Engineer: The target is an HxlR family transcriptional regulator from an unclassified Streptomyces. The site mixes positively charged arginines with a proline-rich loop, so a binder has to satisfy charged groups and cover nonpolar rings within one small patch.

Target sequence: MTRSRAQDPNVCGVTAAIAVIDGKWKTSLLWLLESGPHRPGELRRRLPGLTEKVLTQALREMAEDGLVRREVHDVLPPKTVYSLTGFGRDLAVAVNPMAEWGHRRLERLREDQGGHEREREREHEAAS

Starting minibinder: MTKEELEKRLMQNEEFRRLYEELLKDREEFKKAEGSPEDREYYEQNIDNTSDQMWDIIDEVKAQ

A model of the two together, with the target as the first chain:
């Protein structure tokens, strides 16, 4: 059964867009897939900490949301790759300004924390 | 590296042969599960995982 989301005709477009990139990994997957088709193993090697189970679920949800497509190439062994749909590519482009703003926010946080020598949860996710 | 040399190295690789046997089993189980969408999804995922691991080995051997 595909993942179901309640549709509210008055929900704003930003809210609708955020709903399909929820979680830790989907924006990173969008950006990796922007360069072309990838096998699941290739995606995991580029995203340390991403387990097979979490990747499989994220890709399934992204496919249900129309962002990626799964293709199985008829070779030996079969090669399964994921790529962006046109809709997924449009979303990846739409996220770029948010990424630029986010990068500047991270720079501001580092400047403030560097002055006070406080490194907290960032070591848990990004710094290591 | 030639296609023939690659195939020779792969067939000498014990892990690759083990994955190949597992792939054949998973494909047979997928066929048997046609009447069960849940079982088909399970075996399809196994096929994907096994095949992807085989491609990891192929890529590693090619890089040598």
């Amino acid at each position: 059964m595909t993942r179901s989301r309640a549709q509210d005709p008055n929900v704003c477009g930003v809210t609708a867009a955020i709903a399909v990139i929820d979680g830790k990994w989907k924006t990173s997957l969008l950006w990796l897939l922007e360069s072309g088709p990838h096998r699941p193993g290739e995606l995991r090697r580029r995203l340390p900490g991403l387990t097979e189970k979490v990747l499989t679920q994220a890709l399934r949800e992204m496919a249900e949301d129309g962002l990626v497509r799964r293709e199985v190439h008829d070779v030996l062994p079969p090669k399964t790759v994921y790529s962006l749909t046109g809709f997924g590519r449009d979303l990846a482009v739409a996220v770029n300004p948010m990424a630029e703003w986010g990068h500047r926010r991270l720079e501001r946080l580092r400047e403030d924390q560097g002055g006070h020598e406080r490194e907290r949860e960032r070591e848990h996710e990004a710094a290591s | 590296m030639t296609k023939e040399e690659l195939e020779k190295r792969l067939m000498q690789n014990e892990e690759f042969r083990r994955l190949y046997e597992e792939l054949l089993k998973d494909r047979e189980e997928f066929k048997k599960a046609e009447g069960s969408p849940e079982d088909r999804e399970y075996y399809e995922q196994n096929i994907d995982n096994t095949s992807d691991q085989m491609w990891d080995i192929i890529d590693e051997v090619k890089a040598q």

Analyst: All the structures and binding changes here are computed, not measured. The binder starts with its third helix against the site, and each round is compared with the running best.

Engineer: We begin with L to K at position 23, in the binder's second helix, where the leucine grazes the target's P77 and P78. What would you expect?

Analyst: Expect weaker binding. The lysine also only skims those prolines, and the binder's S51 loses its packing against P78. A charged side chain probably suits this nonpolar spot less well.

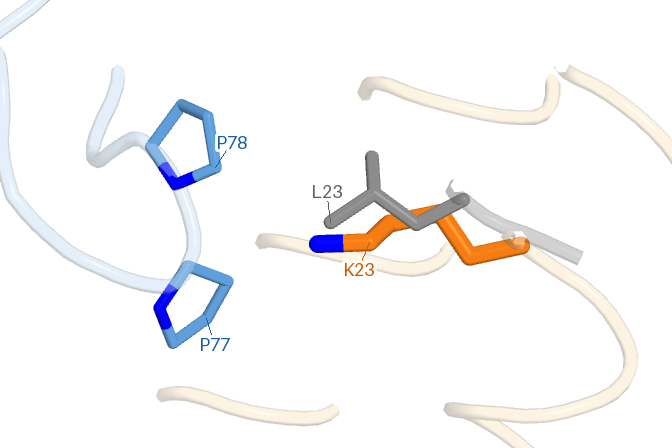
L to K at position 23 beside the target's P77 and P78, with the old side chain gray, the new one orange and target residues blue. These views use one predicted model apiece and draw its polar contacts as dashes; the description keeps to bonds found in a majority of the models.

Engineer: Take D to F at position 52 with W to Q at position 55, both in the third helix. The aspartate forms a salt bridge and a backbone hydrogen bond with the target's R39, rests on P40 and hydrogen-bonds to the backbone of G41. The tryptophan lies against the target's R39, P77 and K79 and hydrogen-bonds to the backbone of P77 and P78. Does the pair damage binding?

Analyst: It does; predicted binding suffers badly. No reliable bound arrangement emerges. Phenylalanine cannot supply aspartate's polar bonds and glutamine lacks tryptophan's broad ring, so either could be responsible.

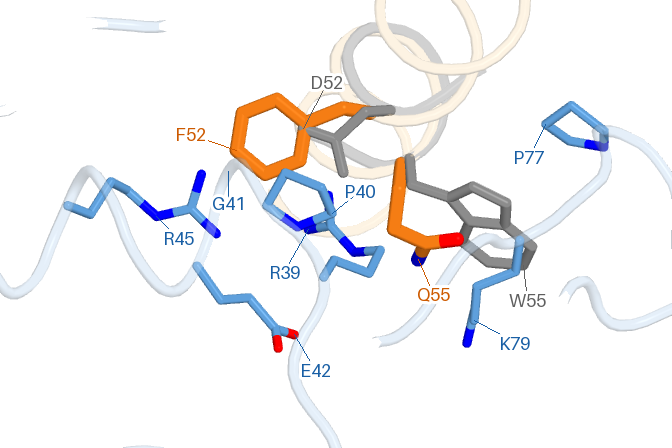
D to F at position 52 and W to Q at position 55, overlaid on the earlier pose near the target's R39, P40, G41, P77 and K79.

Engineer: Next is S to I at position 51, where the third-helix serine sits against the target's P78. Is affinity enhanced?

Analyst: No, predicted affinity is greatly diminished. Isoleucine touches both P77 and P78, so lost contact isn't the explanation. The spot may need something small or a hydroxyl.

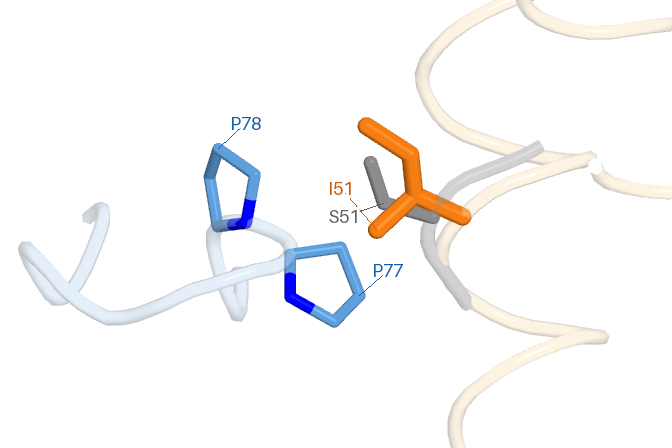
S to I at position 51 beside the target's P77 and P78.

Engineer: True or false: D to W at position 52 with W to V at position 55 strengthens binding. These replace the binder's links to the target's R39 to G41 stretch and proline loop.

Analyst: False; predicted binding gets much weaker, with no trustworthy placement. Losing the acid and shrinking the ring are both plausible causes.

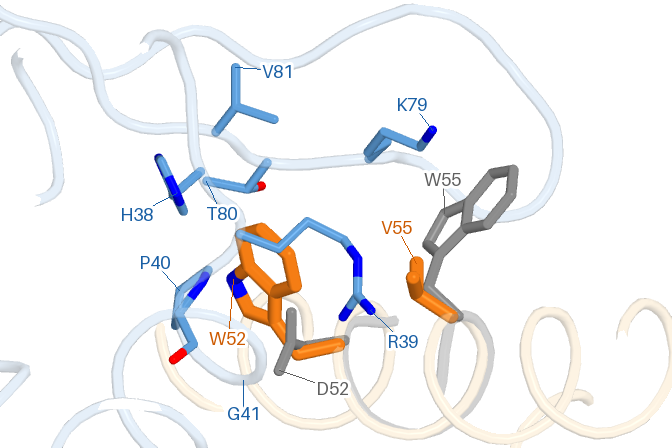
D to W at position 52 and W to V at position 55, overlaid on the earlier pose near the target's R39, P40, G41 and K79.

Engineer: What would you expect from Q to H at position 53? This third-helix glutamine has no lasting contact with the target.

Analyst: Expect stronger binding, probably. Histidine hydrogen-bonds to the target's E52, and its ring NH is a good donor for a carboxylate, which likely explains the gain. H53 joins the running best.

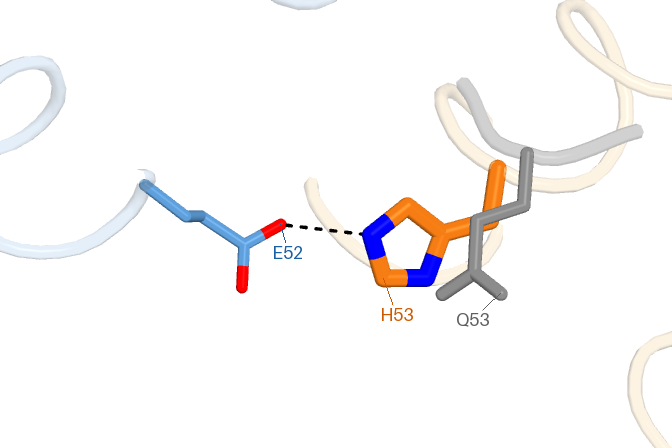
Q to H at position 53 beside the target's E52.

Engineer: Assess whether S to V at position 51, replacing the serine against the target's P78, damages binding.

Analyst: It does; modelled binding suffers heavily. Valine meets P77 instead. The binder's N49 gains a hydrogen bond to the target's E52, but its D48 stops packing on the target's T80 and its D59 loses the target's R45. Like isoleucine, valine branches near the backbone and may crowd the loop.

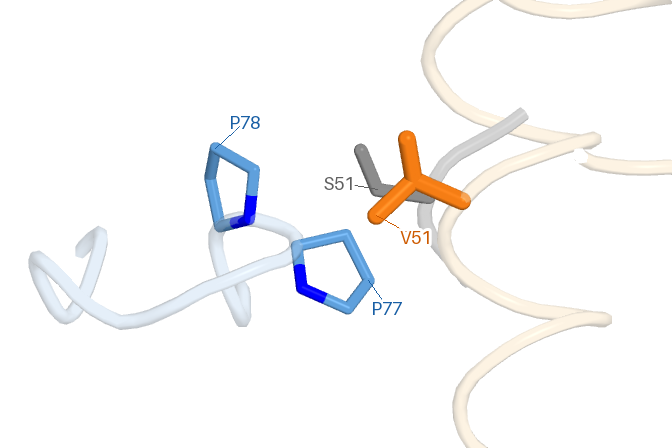
S to V at position 51 beside the target's P77 and P78.

Engineer: Consider D to E at position 59. This third-helix aspartate pairs with the target's R39 and R45, near the like-charged E42. Is affinity enhanced?

Analyst: No, it is predicted to be comparable. Glutamate keeps those salt bridges and the nearby repulsion, so the extra length seems unimportant. D59 stays.

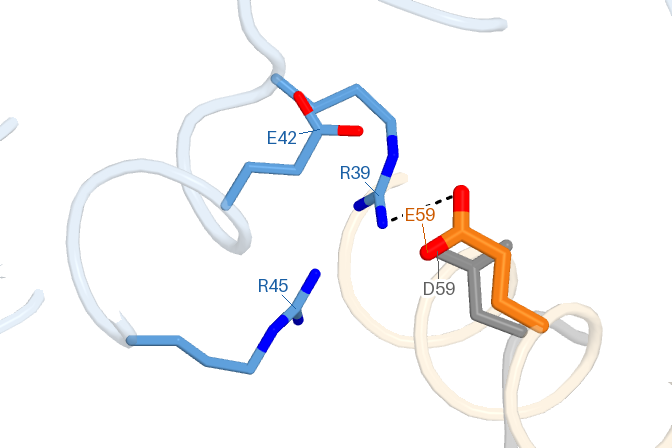
D to E at position 59 among the target's R39, E42 and R45.

Engineer: Now E to Y at position 44 with W to Q at position 55. The third-helix glutamate forms a salt bridge with the target's R70, and the tryptophan spans the target's R39 and proline loop. True or false: binding strengthens.

Analyst: False; computed binding gets far weaker. Tyrosine touches and hydrogen-bonds to R70 but has no charge. Glutamine keeps the tryptophan's neighbours but drops the bond to P78's backbone. Despite new contacts elsewhere, the binder's D52 loses the target's P40 and its D59 loses the target's R45. Either edit could contribute.

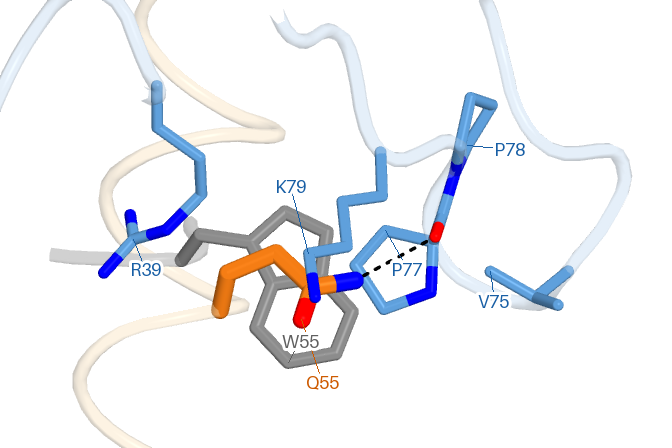
W to Q at position 55 among the target's R39, P77, P78 and K79.

Engineer: What about E to D at position 44 with D to P at position 52? The old residues hold the target's R70 and its R39 to G41 stretch, respectively.

Analyst: Expect much weaker binding, with no dependable bound structure. Proline removes a charge and tends to disrupt helices, making it the likelier culprit, though the shorter acid isn't examined alone.

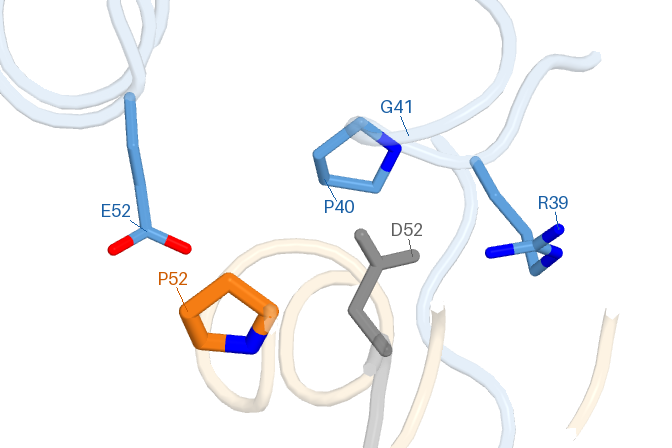
D to P at position 52, overlaid on the earlier pose near the target's R39, P40 and G41.

Engineer: Does E to W at position 44 with W to L at position 55 damage binding? Again the old partners are the target's R70, and its R39 and proline loop.

Analyst: It does; predicted binding suffers greatly. The new tryptophan lies against R70 without a salt bridge. Leucine reaches the target's R39, P77 and K79, but its side chain cannot hydrogen-bond to the loop's backbone. Nonpolar contact apparently doesn't replace these polar interactions.

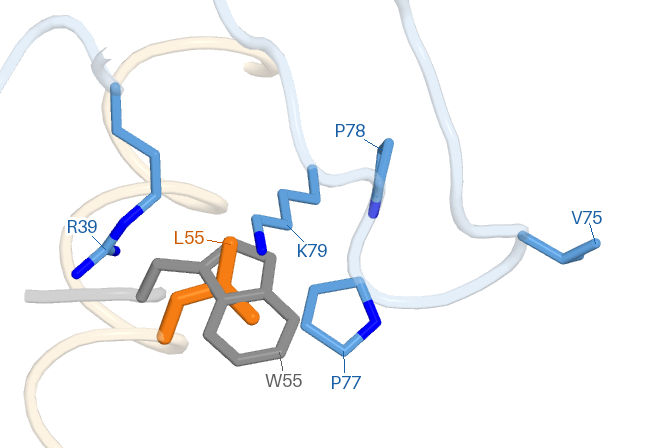
W to L at position 55 among the target's R39, P77, P78 and K79.

Engineer: Take L to Q at position 23 with H to W at position 53. In the running best, the leucine rests on the target's P77 and P78, and the histidine bonds to its E52. Is affinity enhanced?

Analyst: No, predicted affinity is diminished. Glutamine leaves the prolines, and tryptophan only brushes the target's R44 and E52. Salt bridges to the target's R70 and R45 also go, although contacts with its R44 and V75 appear. Both edits give up an interaction, so both may cost something.

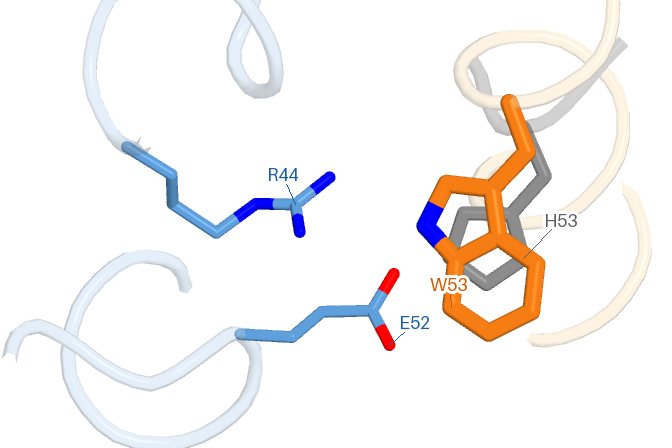
H to W at position 53 beside the target's R44 and E52.

Engineer: True or false: N to R at position 49 strengthens binding. This third-helix asparagine lies against the target's E52.

Analyst: False; predicted binding is essentially unchanged. Arginine touches E52 too, but no salt bridge forms, which may be why the opposite charge adds nothing. N49 stays.

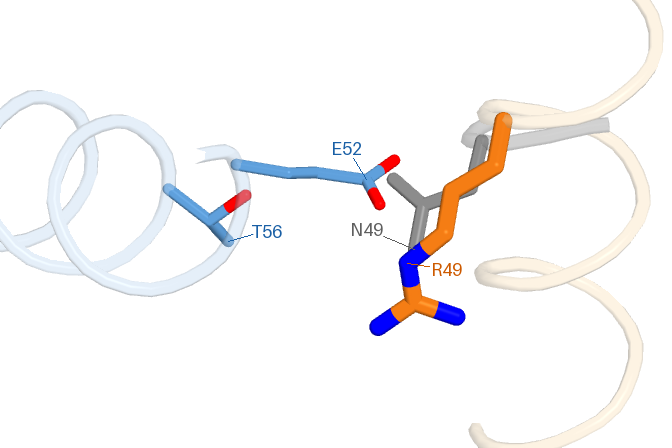
N to R at position 49 near the target's E52 and T56.

Engineer: What would you expect from F to Y at position 16 with R to Q at position 27? Both are in the second helix. The phenylalanine has no persistent target contact, and the arginine leans on the target's P78.

Analyst: Expect stronger binding, probably. Tyrosine just reaches the target's P77, and glutamine grazes P78. Those contacts explain little. Removing a positive charge near an arginine-rich site could help, but neither edit can be credited separately. Both enter the running best.

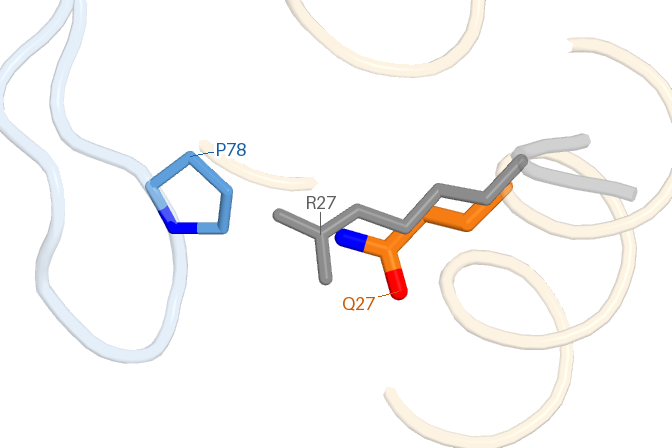
R to Q at position 27 beside the target's P78.

Engineer: On this background, does D to E at position 59 damage binding? The aspartate still pairs with the target's R39 and R45, near E42.

Analyst: It doesn't; predicted binding is stable. Glutamate has the same partners, and the binder's Q45 picks up contact with the target's T56. Either acid seems adequate, and D59 stays.

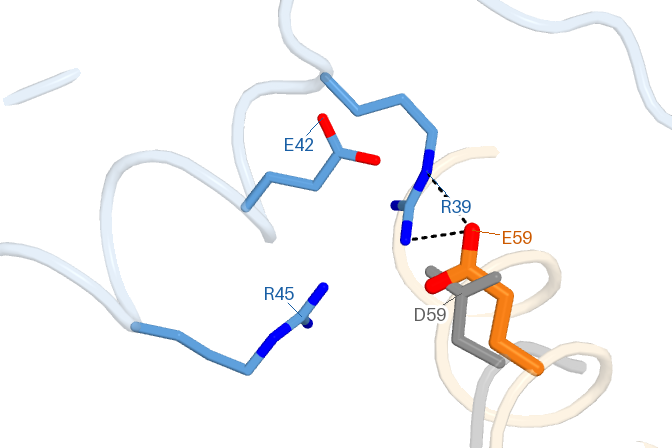
D to E at position 59 among the target's R39, E42 and R45.

Engineer: Try K to E at position 3 with N to R at position 49. The first-helix lysine makes no regular target contact, and the asparagine touches the target's E52. Is affinity enhanced?

Analyst: No, modelled affinity is comparable. The new glutamate stays off the target and arginine again just touches E52. The binder's Q45 loses its hydrogen bond to the target's R60, apparently at little net cost. Neither edit is kept.

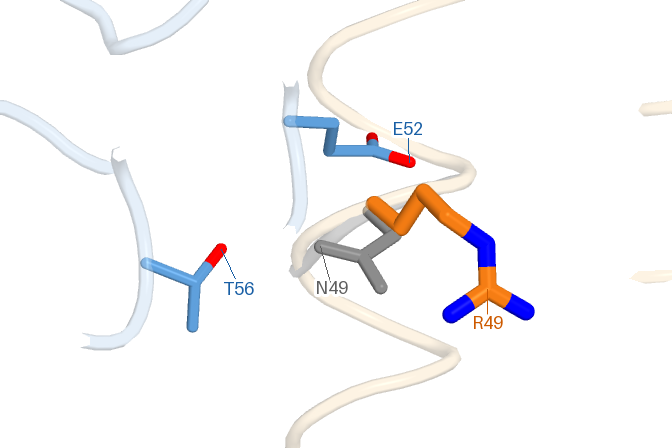
N to R at position 49 near the target's E52 and T56.

Engineer: True or false: T to S at position 2 with Q to E at position 45 strengthens binding. The threonine is in a loop with no stable target contact, and the third-helix glutamine hydrogen-bonds to the target's R60.

Analyst: False; computed binding is essentially unchanged. Serine stays off the target, while glutamate forms a salt bridge with R60 and touches the target's T56. The running best stands.

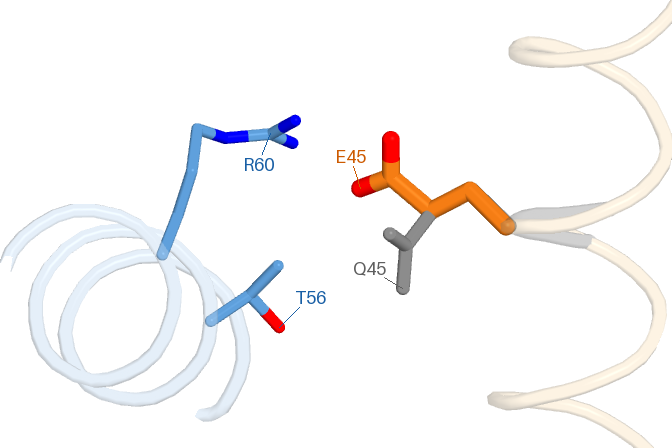
Q to E at position 45 near the target's T56 and R60.

Engineer: What about L to K at position 23 with E to Q at position 44? The leucine rests on the target's P78, and the glutamate pairs with its R70.

Analyst: Expect weaker binding, likely. Lysine only grazes the target's P77, and glutamine lets go of R70. The binder's Q45 and D48 also lose the target's R60 and T80, respectively. The lysine edit hurts alone on the starting design, so the glutamine's share is unclear.

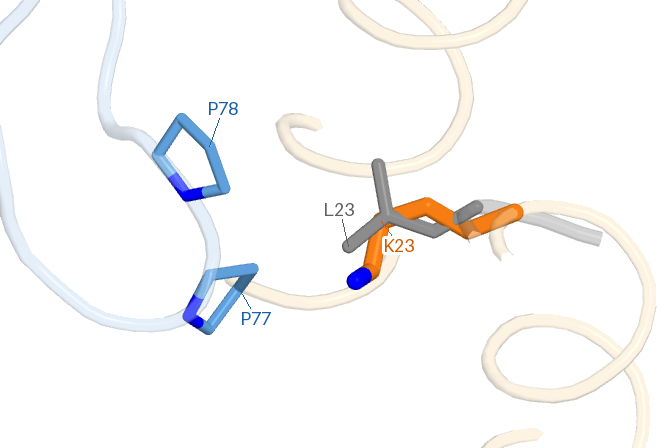
L to K at position 23 beside the target's P77 and P78.

Engineer: Does Q to E at position 45 alone, replacing the glutamine bonded to the target's R60, damage binding?

Analyst: It doesn't; predicted binding is stable. The salt bridge and the contact with the target's T56 return. Perhaps the cost of drawing water off the charges offsets their attraction. Q45 stays.

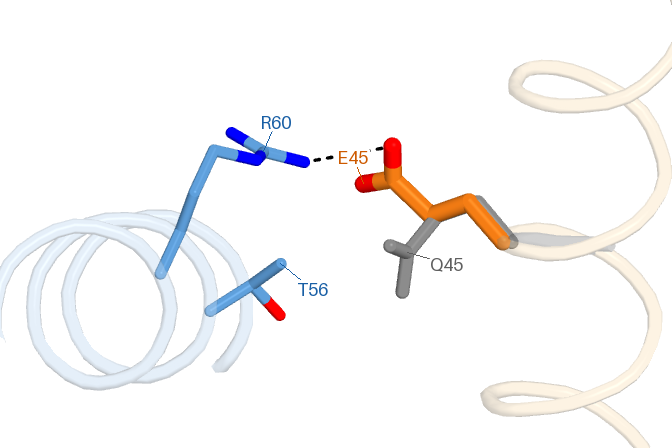
Q to E at position 45 near the target's T56 and R60.

Engineer: Which design is best overall?

Analyst: The one carrying Q to H at position 53, F to Y at position 16 and R to Q at position 27. It is predicted to bind far better than the start, with a confidently modelled interface.

Final sequence: MTKEELEKRLMQNEEYRRLYEELLKDQEEFKKAEGSPEDREYYEQNIDNTSDHMWDIIDEVKAQ

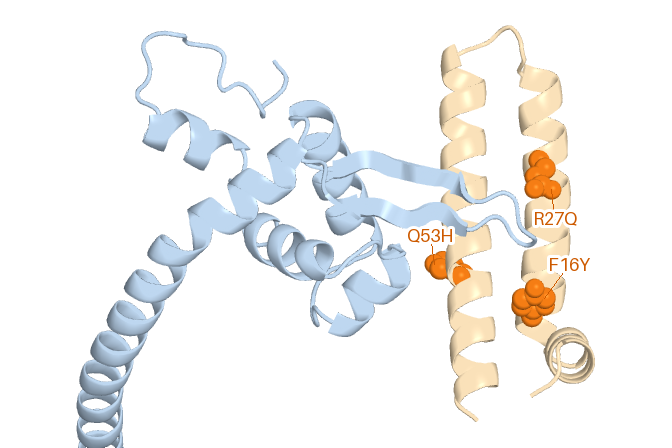
The whole final complex, with the target pale blue, the binder pale orange and side chains that differ from the start as orange spheres.

Engineer: So what does this target want from a binder?

Analyst: The predictions favor an acidic helix face. The binder's E44 and D48 meet the target's R70, its D52 grips the target's R39 to G41 stretch, and its D56 and D59 meet the target's R39 and R45. Either acid serves at position 59, and histidine at position 53 suits the target's E52. Positions 45 and 49 tolerate the polar swaps tried.

For the target's proline loop, the predictions favor nonpolar cover from the binder's Y20, L23, M54 and I58, a small serine at position 51 that hydrogen-bonds to the backbone, and W55, which offers both a broad ring and a hydrogen-bond donor. Y16 and Q27 are favored as a pair. The things to avoid are branched nonpolar residues at position 51 and lysine at position 23. Replacing E44, D52 or W55 also looks costly, though those positions change only alongside other edits.